The nanobody covers a largely helical surface of a universal stress protein from Loigolactobacillus, where hydrophobic side chains lie among glutamines, arginines and aspartates, with a few loop residues alongside. All structures and changes in binding here come from computation, not experiment.

Target sequence: MLEKKRQILVAVDGSPQAQRAFVKGVQIARQSQGQLHLLAVLDIWNRDYQYDFHHDQNRDDFTTQLVQRTEKQLQQLQADAHDLGLADCAYHIRFGNPRTVIAHDFVQDHQIDLILVGATGKGAVTRMLIGSTANYITRAAPCDVLVVHSAL

Starting nanobody: QVQLQESGGGLVQAGGSLRLSCTTSGFTSSILAISWFRQAPGEEREFVGAIGTANDRTDYADSVKGRFTISRDNAKNTFYLQMNSLKTEDTAVYYCAALLLAPIGSLAPSWYWGQGTQVTVSS

Residues are numbered sequentially along each chain, without an antibody scheme. Every swap is in the binder, and each mutant is compared with the parent sequence, the best design up to that point.

What happens with S30T/L101H, in CDR1 and CDR3? Predicted binding is greatly reduced. In the parent sequence, Ser30 grazes target Arg20, and Leu101 rests against target Pro16 and Gln19. The mutant cannot be placed reliably on the target, and neither swap can be blamed alone.

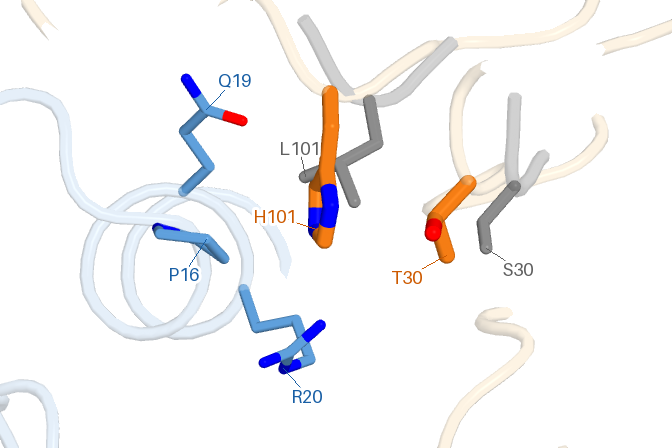
S30T/L101H is shown with old side chains in gray, new ones in orange, and target Pro16, Gln19 and Arg20 in blue. Only one of the repeated predictions is pictured each time, with dashes for its possible hydrogen bonds; a bond that most other predictions lack is treated as absent in the text.

How does the CDR3 pair S106Y/A108S fare? It is predicted to be strongly deleterious. Binder Ser106 hydrogen-bonds through its backbone to target Gln19, while binder Ala108 sits against target Gln76 and Leu77. Added bulk or polarity may disturb this fit, but there is no dependable model of the mutant complex.

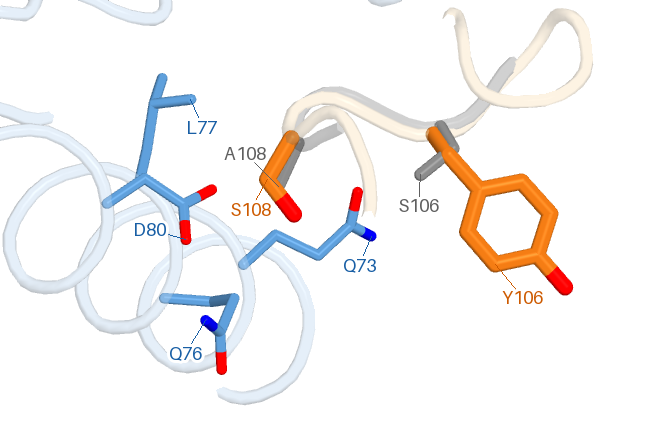
S106Y/A108S appears with target Gln73, Gln76, Leu77 and Asp80.

Does L32V, which shortens a CDR1 side chain, matter? Predicted affinity falls sharply. Binder Leu32 lies against target Arg20 and Val23. Valine may be too short to reach them, although the mutant's placement is uncertain.

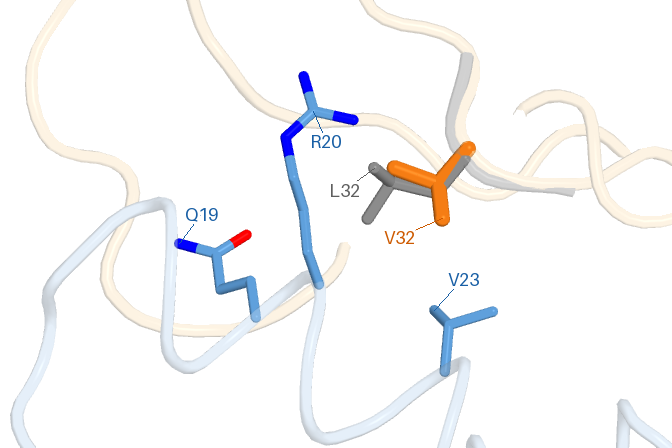
L32V is laid onto the parent sequence's pose beside target Gln19, Arg20 and Val23.

What does W111V do in CDR3? It is predicted to destabilize the complex severely. Binder Trp111 donates a hydrogen bond to target Asp80 and covers target Asp83 and Leu84. No reliable arrangement emerges with valine, which presumably lacks the reach and polar group suited to this acidic patch.

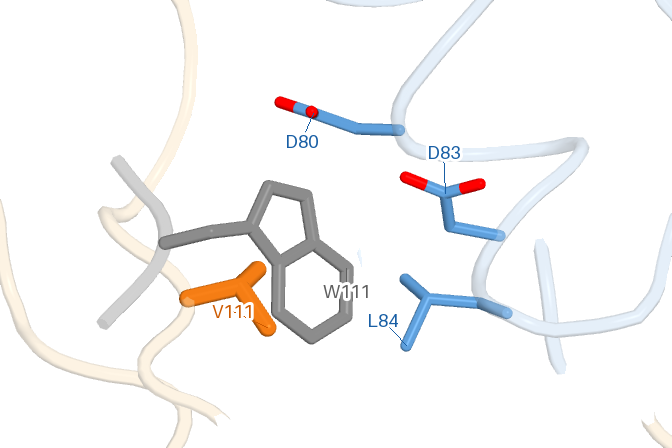
W111V is drawn with target Asp80, Asp83 and Leu84.

What follows from A33V/S35V in CDR1? Predicted binding is improved, and both swaps enter the parent sequence. Binder Val35 trades serine's hydrogen bond to the target Asp83 backbone for hydrophobic contact with target Leu84. Binder Ala33 only brushes that leucine, and Val33 lightly touches target Val23, Ala151 and Leu152. Extra nonpolar surface may suit this area, but the swaps are not separated, and binder Asn55 also changes hydrogen-bond partners.

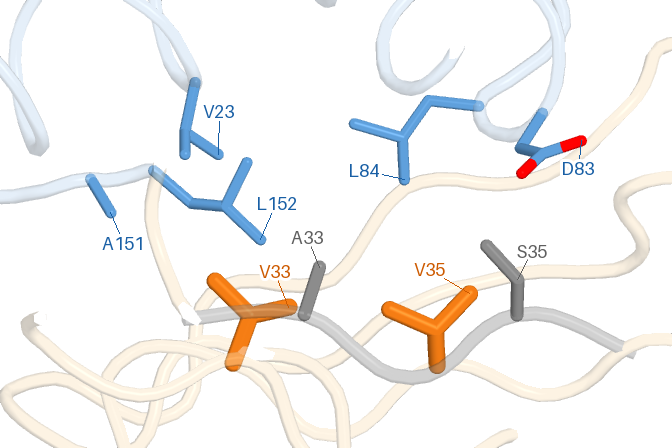
A33V/S35V is shown among target Val23, Asp83, Leu84, Ala151 and Leu152.

How does the complex respond to L107Q/W111F in CDR3? Predicted binding is much weaker. Binder Leu107 nestles among target Val12, Asp13, Gln73 and Leu74, whereas glutamine merely skims target Arg69 and Gln73. Binder Phe111 still touches target Asp80 and Leu84 but cannot donate tryptophan's hydrogen bond. Either loss could contribute.

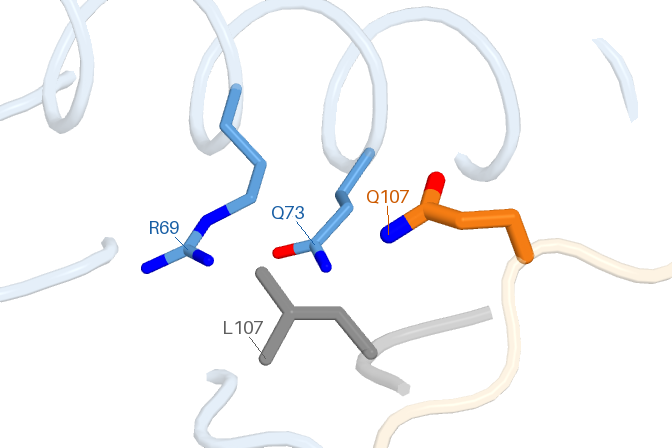
L107Q appears near target Arg69 and Gln73, with the old binder laid onto the new pose.

What comes of G52Y, which adds a ring to CDR2? Predicted affinity rises, and the swap is kept. Binder Gly52 scarcely reaches target Leu152, while tyrosine lies against target Val23 and Gln27. Binder Leu32 and Val33 also gain contact with that valine, suggesting that the ring completes a hydrophobic cluster, although binder Val35 loses its contact with target Leu84.

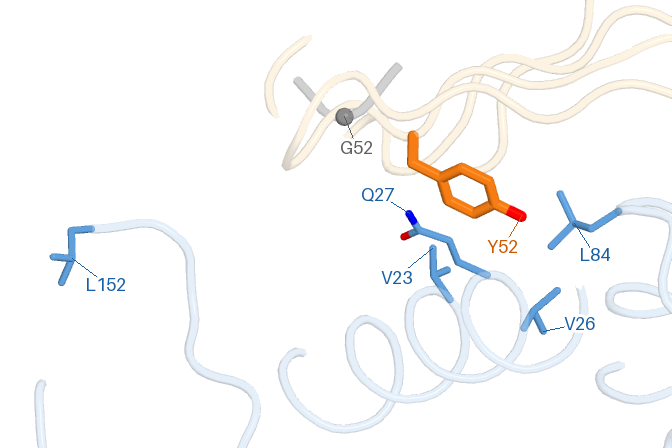
G52Y is drawn with target Val23, Val26, Gln27, Leu84 and Leu152.

Where does the CDR3 mutant A102G/L107I stand? It is predicted to be roughly neutral, so the parent sequence stays. Binder Gly102 preserves alanine's backbone hydrogen bond to target Gln19. Binder Ile107 keeps target Val12 and Gln73 as neighbours and exchanges Asp13 and Leu74 for Leu77. Similar hydrophobic coverage may make the loss of its backbone bond to target Gln73 tolerable.

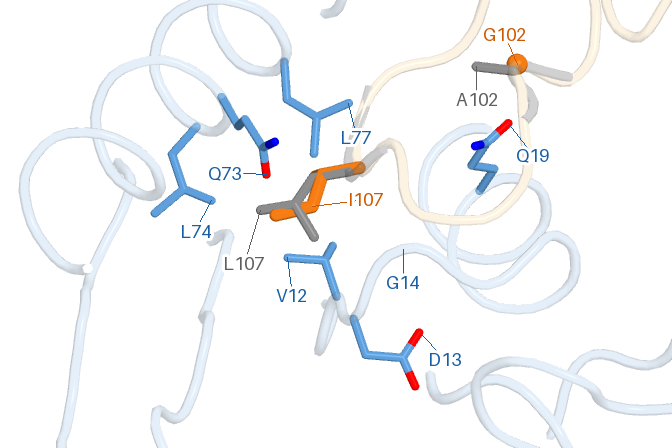
A102G/L107I is shown with target Val12, Gln19, Gln73, Leu74 and Leu77.

What is the effect of L32F/G105E, in CDR1 and CDR3? Predicted binding is reduced. Binder Phe32 retains leucine's contacts and adds target Gln19. Binder Glu105 forms a salt bridge with target Lys122, but glycine's backbone bond to target Gly14 disappears. The new contacts may not repay that loss, or the ring may displace binder Val33, which loses touch with target Val23.

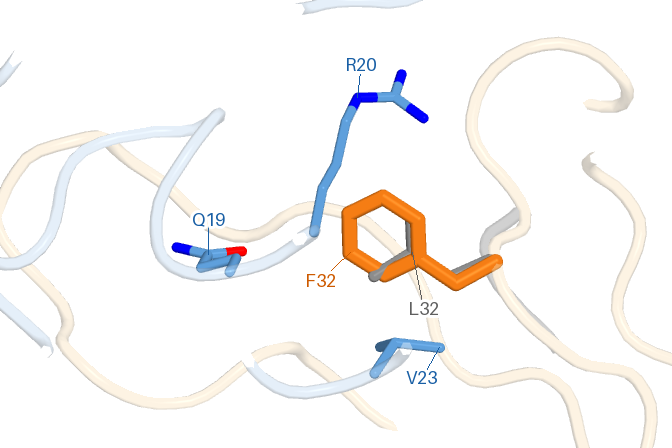
L32F appears beside target Gln19, Arg20 and Val23.

How does V33W in CDR1 turn out? The swap is predicted to be highly deleterious. Binder Val33 fits against target Val23 and Leu84, in a space probably too small for tryptophan. Crowding remains an inference, since the mutant has no trustworthy bound model.

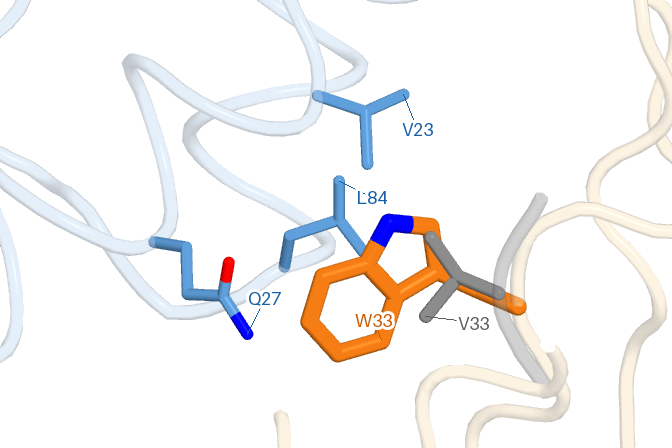
V33W is drawn with target Val23, Gln27 and Leu84.

What about R57H/L101Q, in CDR2 and CDR3? The pair is predicted to stabilize the complex and is carried forward. Binder His57 settles against target Gln27 and Gln31, which arginine only grazes, perhaps because a compact ring fits better against these amides. Binder Gln101 keeps leucine's contact with target Pro16 but gives up target Gln19 and Arg20.

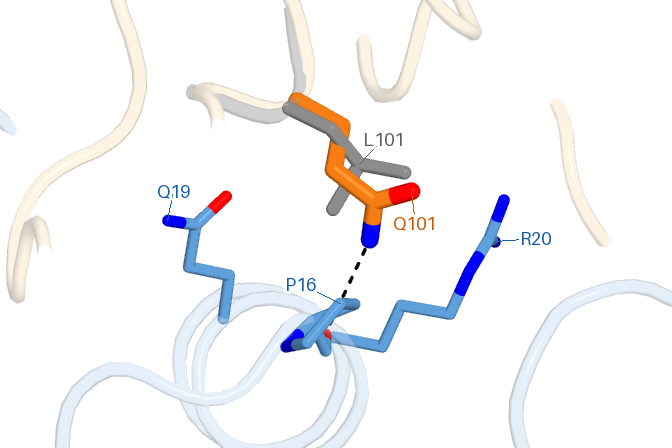
L101Q is shown next to target Pro16, Gln19 and Arg20.

What does Q101S/P109Y bring to CDR3? Predicted affinity falls steeply. Binder Ser101 loses glutamine's contact with target Pro16. Where binder Pro109 touches target Phe22, tyrosine also reaches target Leu77 and hydrogen-bonds to the target Gln19 backbone. However, binder Leu107 loses its bond to target Gln73 and its contact with target Leu74, so the swaps may distort the loop.

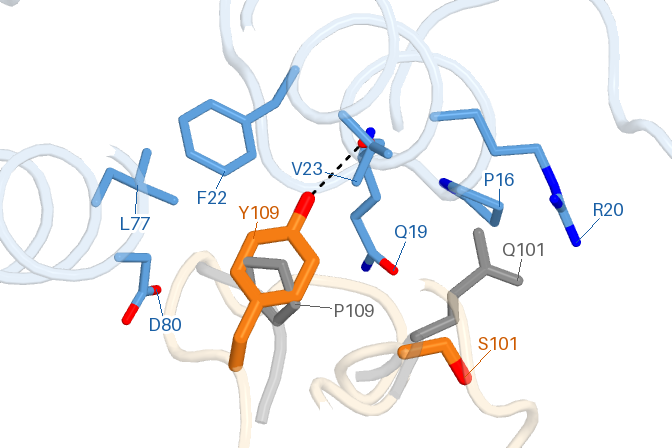
Q101S/P109Y appears with target Pro16, Gln19, Phe22 and Leu77.

How does V33I/A102F, in CDR1 and CDR3, compare? Predicted binding is far weaker. Binder Ile33 meets target Val23 and Leu84 just as valine does. Binder Phe102 loses alanine's backbone bond to target Gln19, though neighbouring Pro103 gains one. Extra bulk at either site could be responsible.

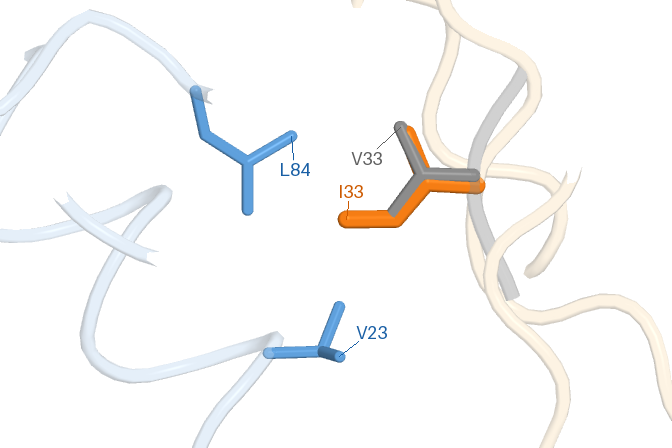
V33I is drawn beside target Val23 and Leu84.

What if Q101L restores the CDR3 leucine? Predicted binding is essentially unchanged, and Gln101 stays in the parent sequence. Leucine keeps contact with target Pro16 and regains target Gln19 and Arg20 without evident benefit. This points to R57H as the source of the predicted gain from R57H/L101Q.

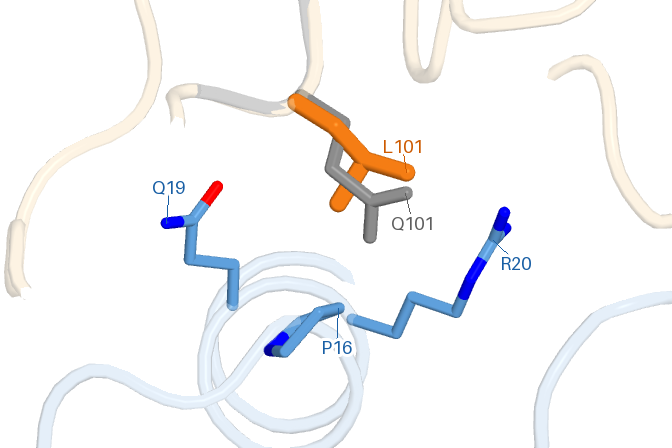
Q101L is shown with target Pro16, Gln19 and Arg20.

What results from V33I/P103Y, in CDR1 and CDR3? The pair is predicted to destabilize the complex greatly. Binder Ile33 again keeps valine's partners, and binder Tyr103, like proline, makes only glancing contact near target Gln19. The contacts do not explain the result. Both mutants containing V33I fare poorly, but neither isolates it.

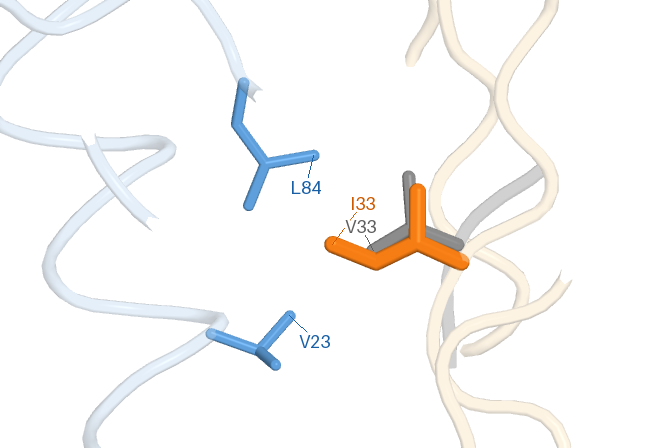
V33I appears with target Val23 and Leu84.

How does H57Y/D59R play out in CDR2? Predicted binding is sharply reduced. Binder Tyr57 retains histidine's contacts, but binder Arg59 replaces a salt bridge to target Arg30 with a nearby like charge. The backbone bond from binder Tyr60 to that target arginine also disappears. Repulsion is a likely cause, though H57Y may contribute.

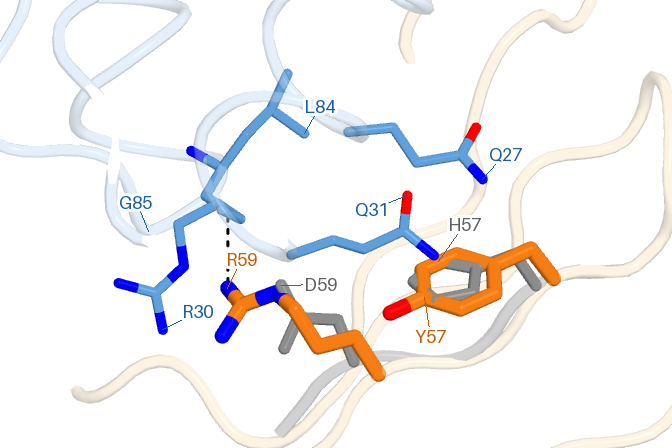
H57Y/D59R is drawn with target Gln27, Arg30 and Gln31.

What changes with A108P/W111K in CDR3? The mutant is predicted to be about neutral and is not adopted. Binder Pro108 keeps alanine's contacts and adds target Gln73. Binder Lys111 forms salt bridges with target Asp80 and Asp83, which plausibly stand in for tryptophan's hydrogen bond and ring contact.

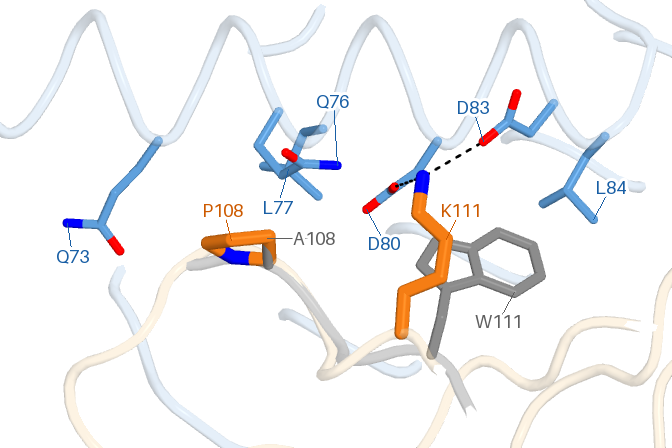
A108P/W111K is shown with target Gln73, Gln76, Leu77, Asp80 and Asp83.

The best design overall carries A33V/S35V/G52Y/R57H/L101Q, and its predicted binding is far stronger than that of the starting nanobody, with a confidently modelled interface.

Its sequence: QVQLQESGGGLVQAGGSLRLSCTTSGFTSSILVIVWFRQAPGEEREFVGAIYTANDHTDYADSVKGRFTISRDNAKNTFYLQMNSLKTEDTAVYYCAALLQAPIGSLAPSWYWGQGTQVTVSS

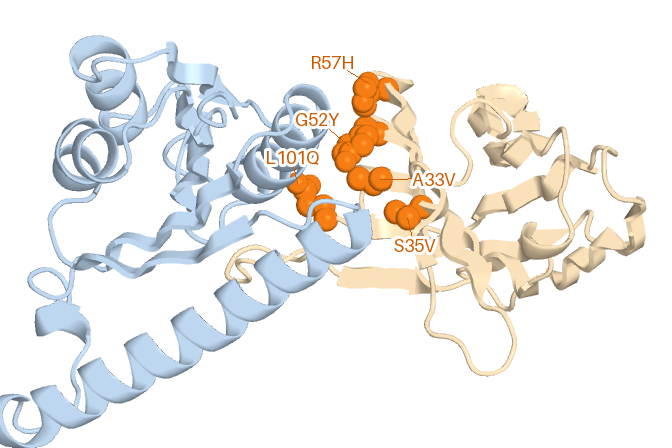
The whole final complex shows the target in pale blue, the binder in pale orange, and side chains that differ from the start as orange spheres.

Against this target, the predictions favor a closely fitted hydrophobic cluster of binder Leu32, Val33 and Tyr52 around target Val23. They also favor histidine at binder position 57 against target Gln27 and Gln31, and an acidic residue at binder position 59 facing target Arg30. In CDR3, they favor leucine or isoleucine at 107, a long hydrogen-bond donor or cation at 111 for target Asp80 and Asp83, and intact backbone bonds to target Gly14 and Gln19. Binder position 101 accepts leucine or glutamine.

The clearest things to avoid are valine at binder position 32 or 111 and tryptophan at 33. Paired swaps also argue, less directly, against a positive charge at 59, a polar side chain at 107, and aromatic bulk at 102, 103, 106 or 109.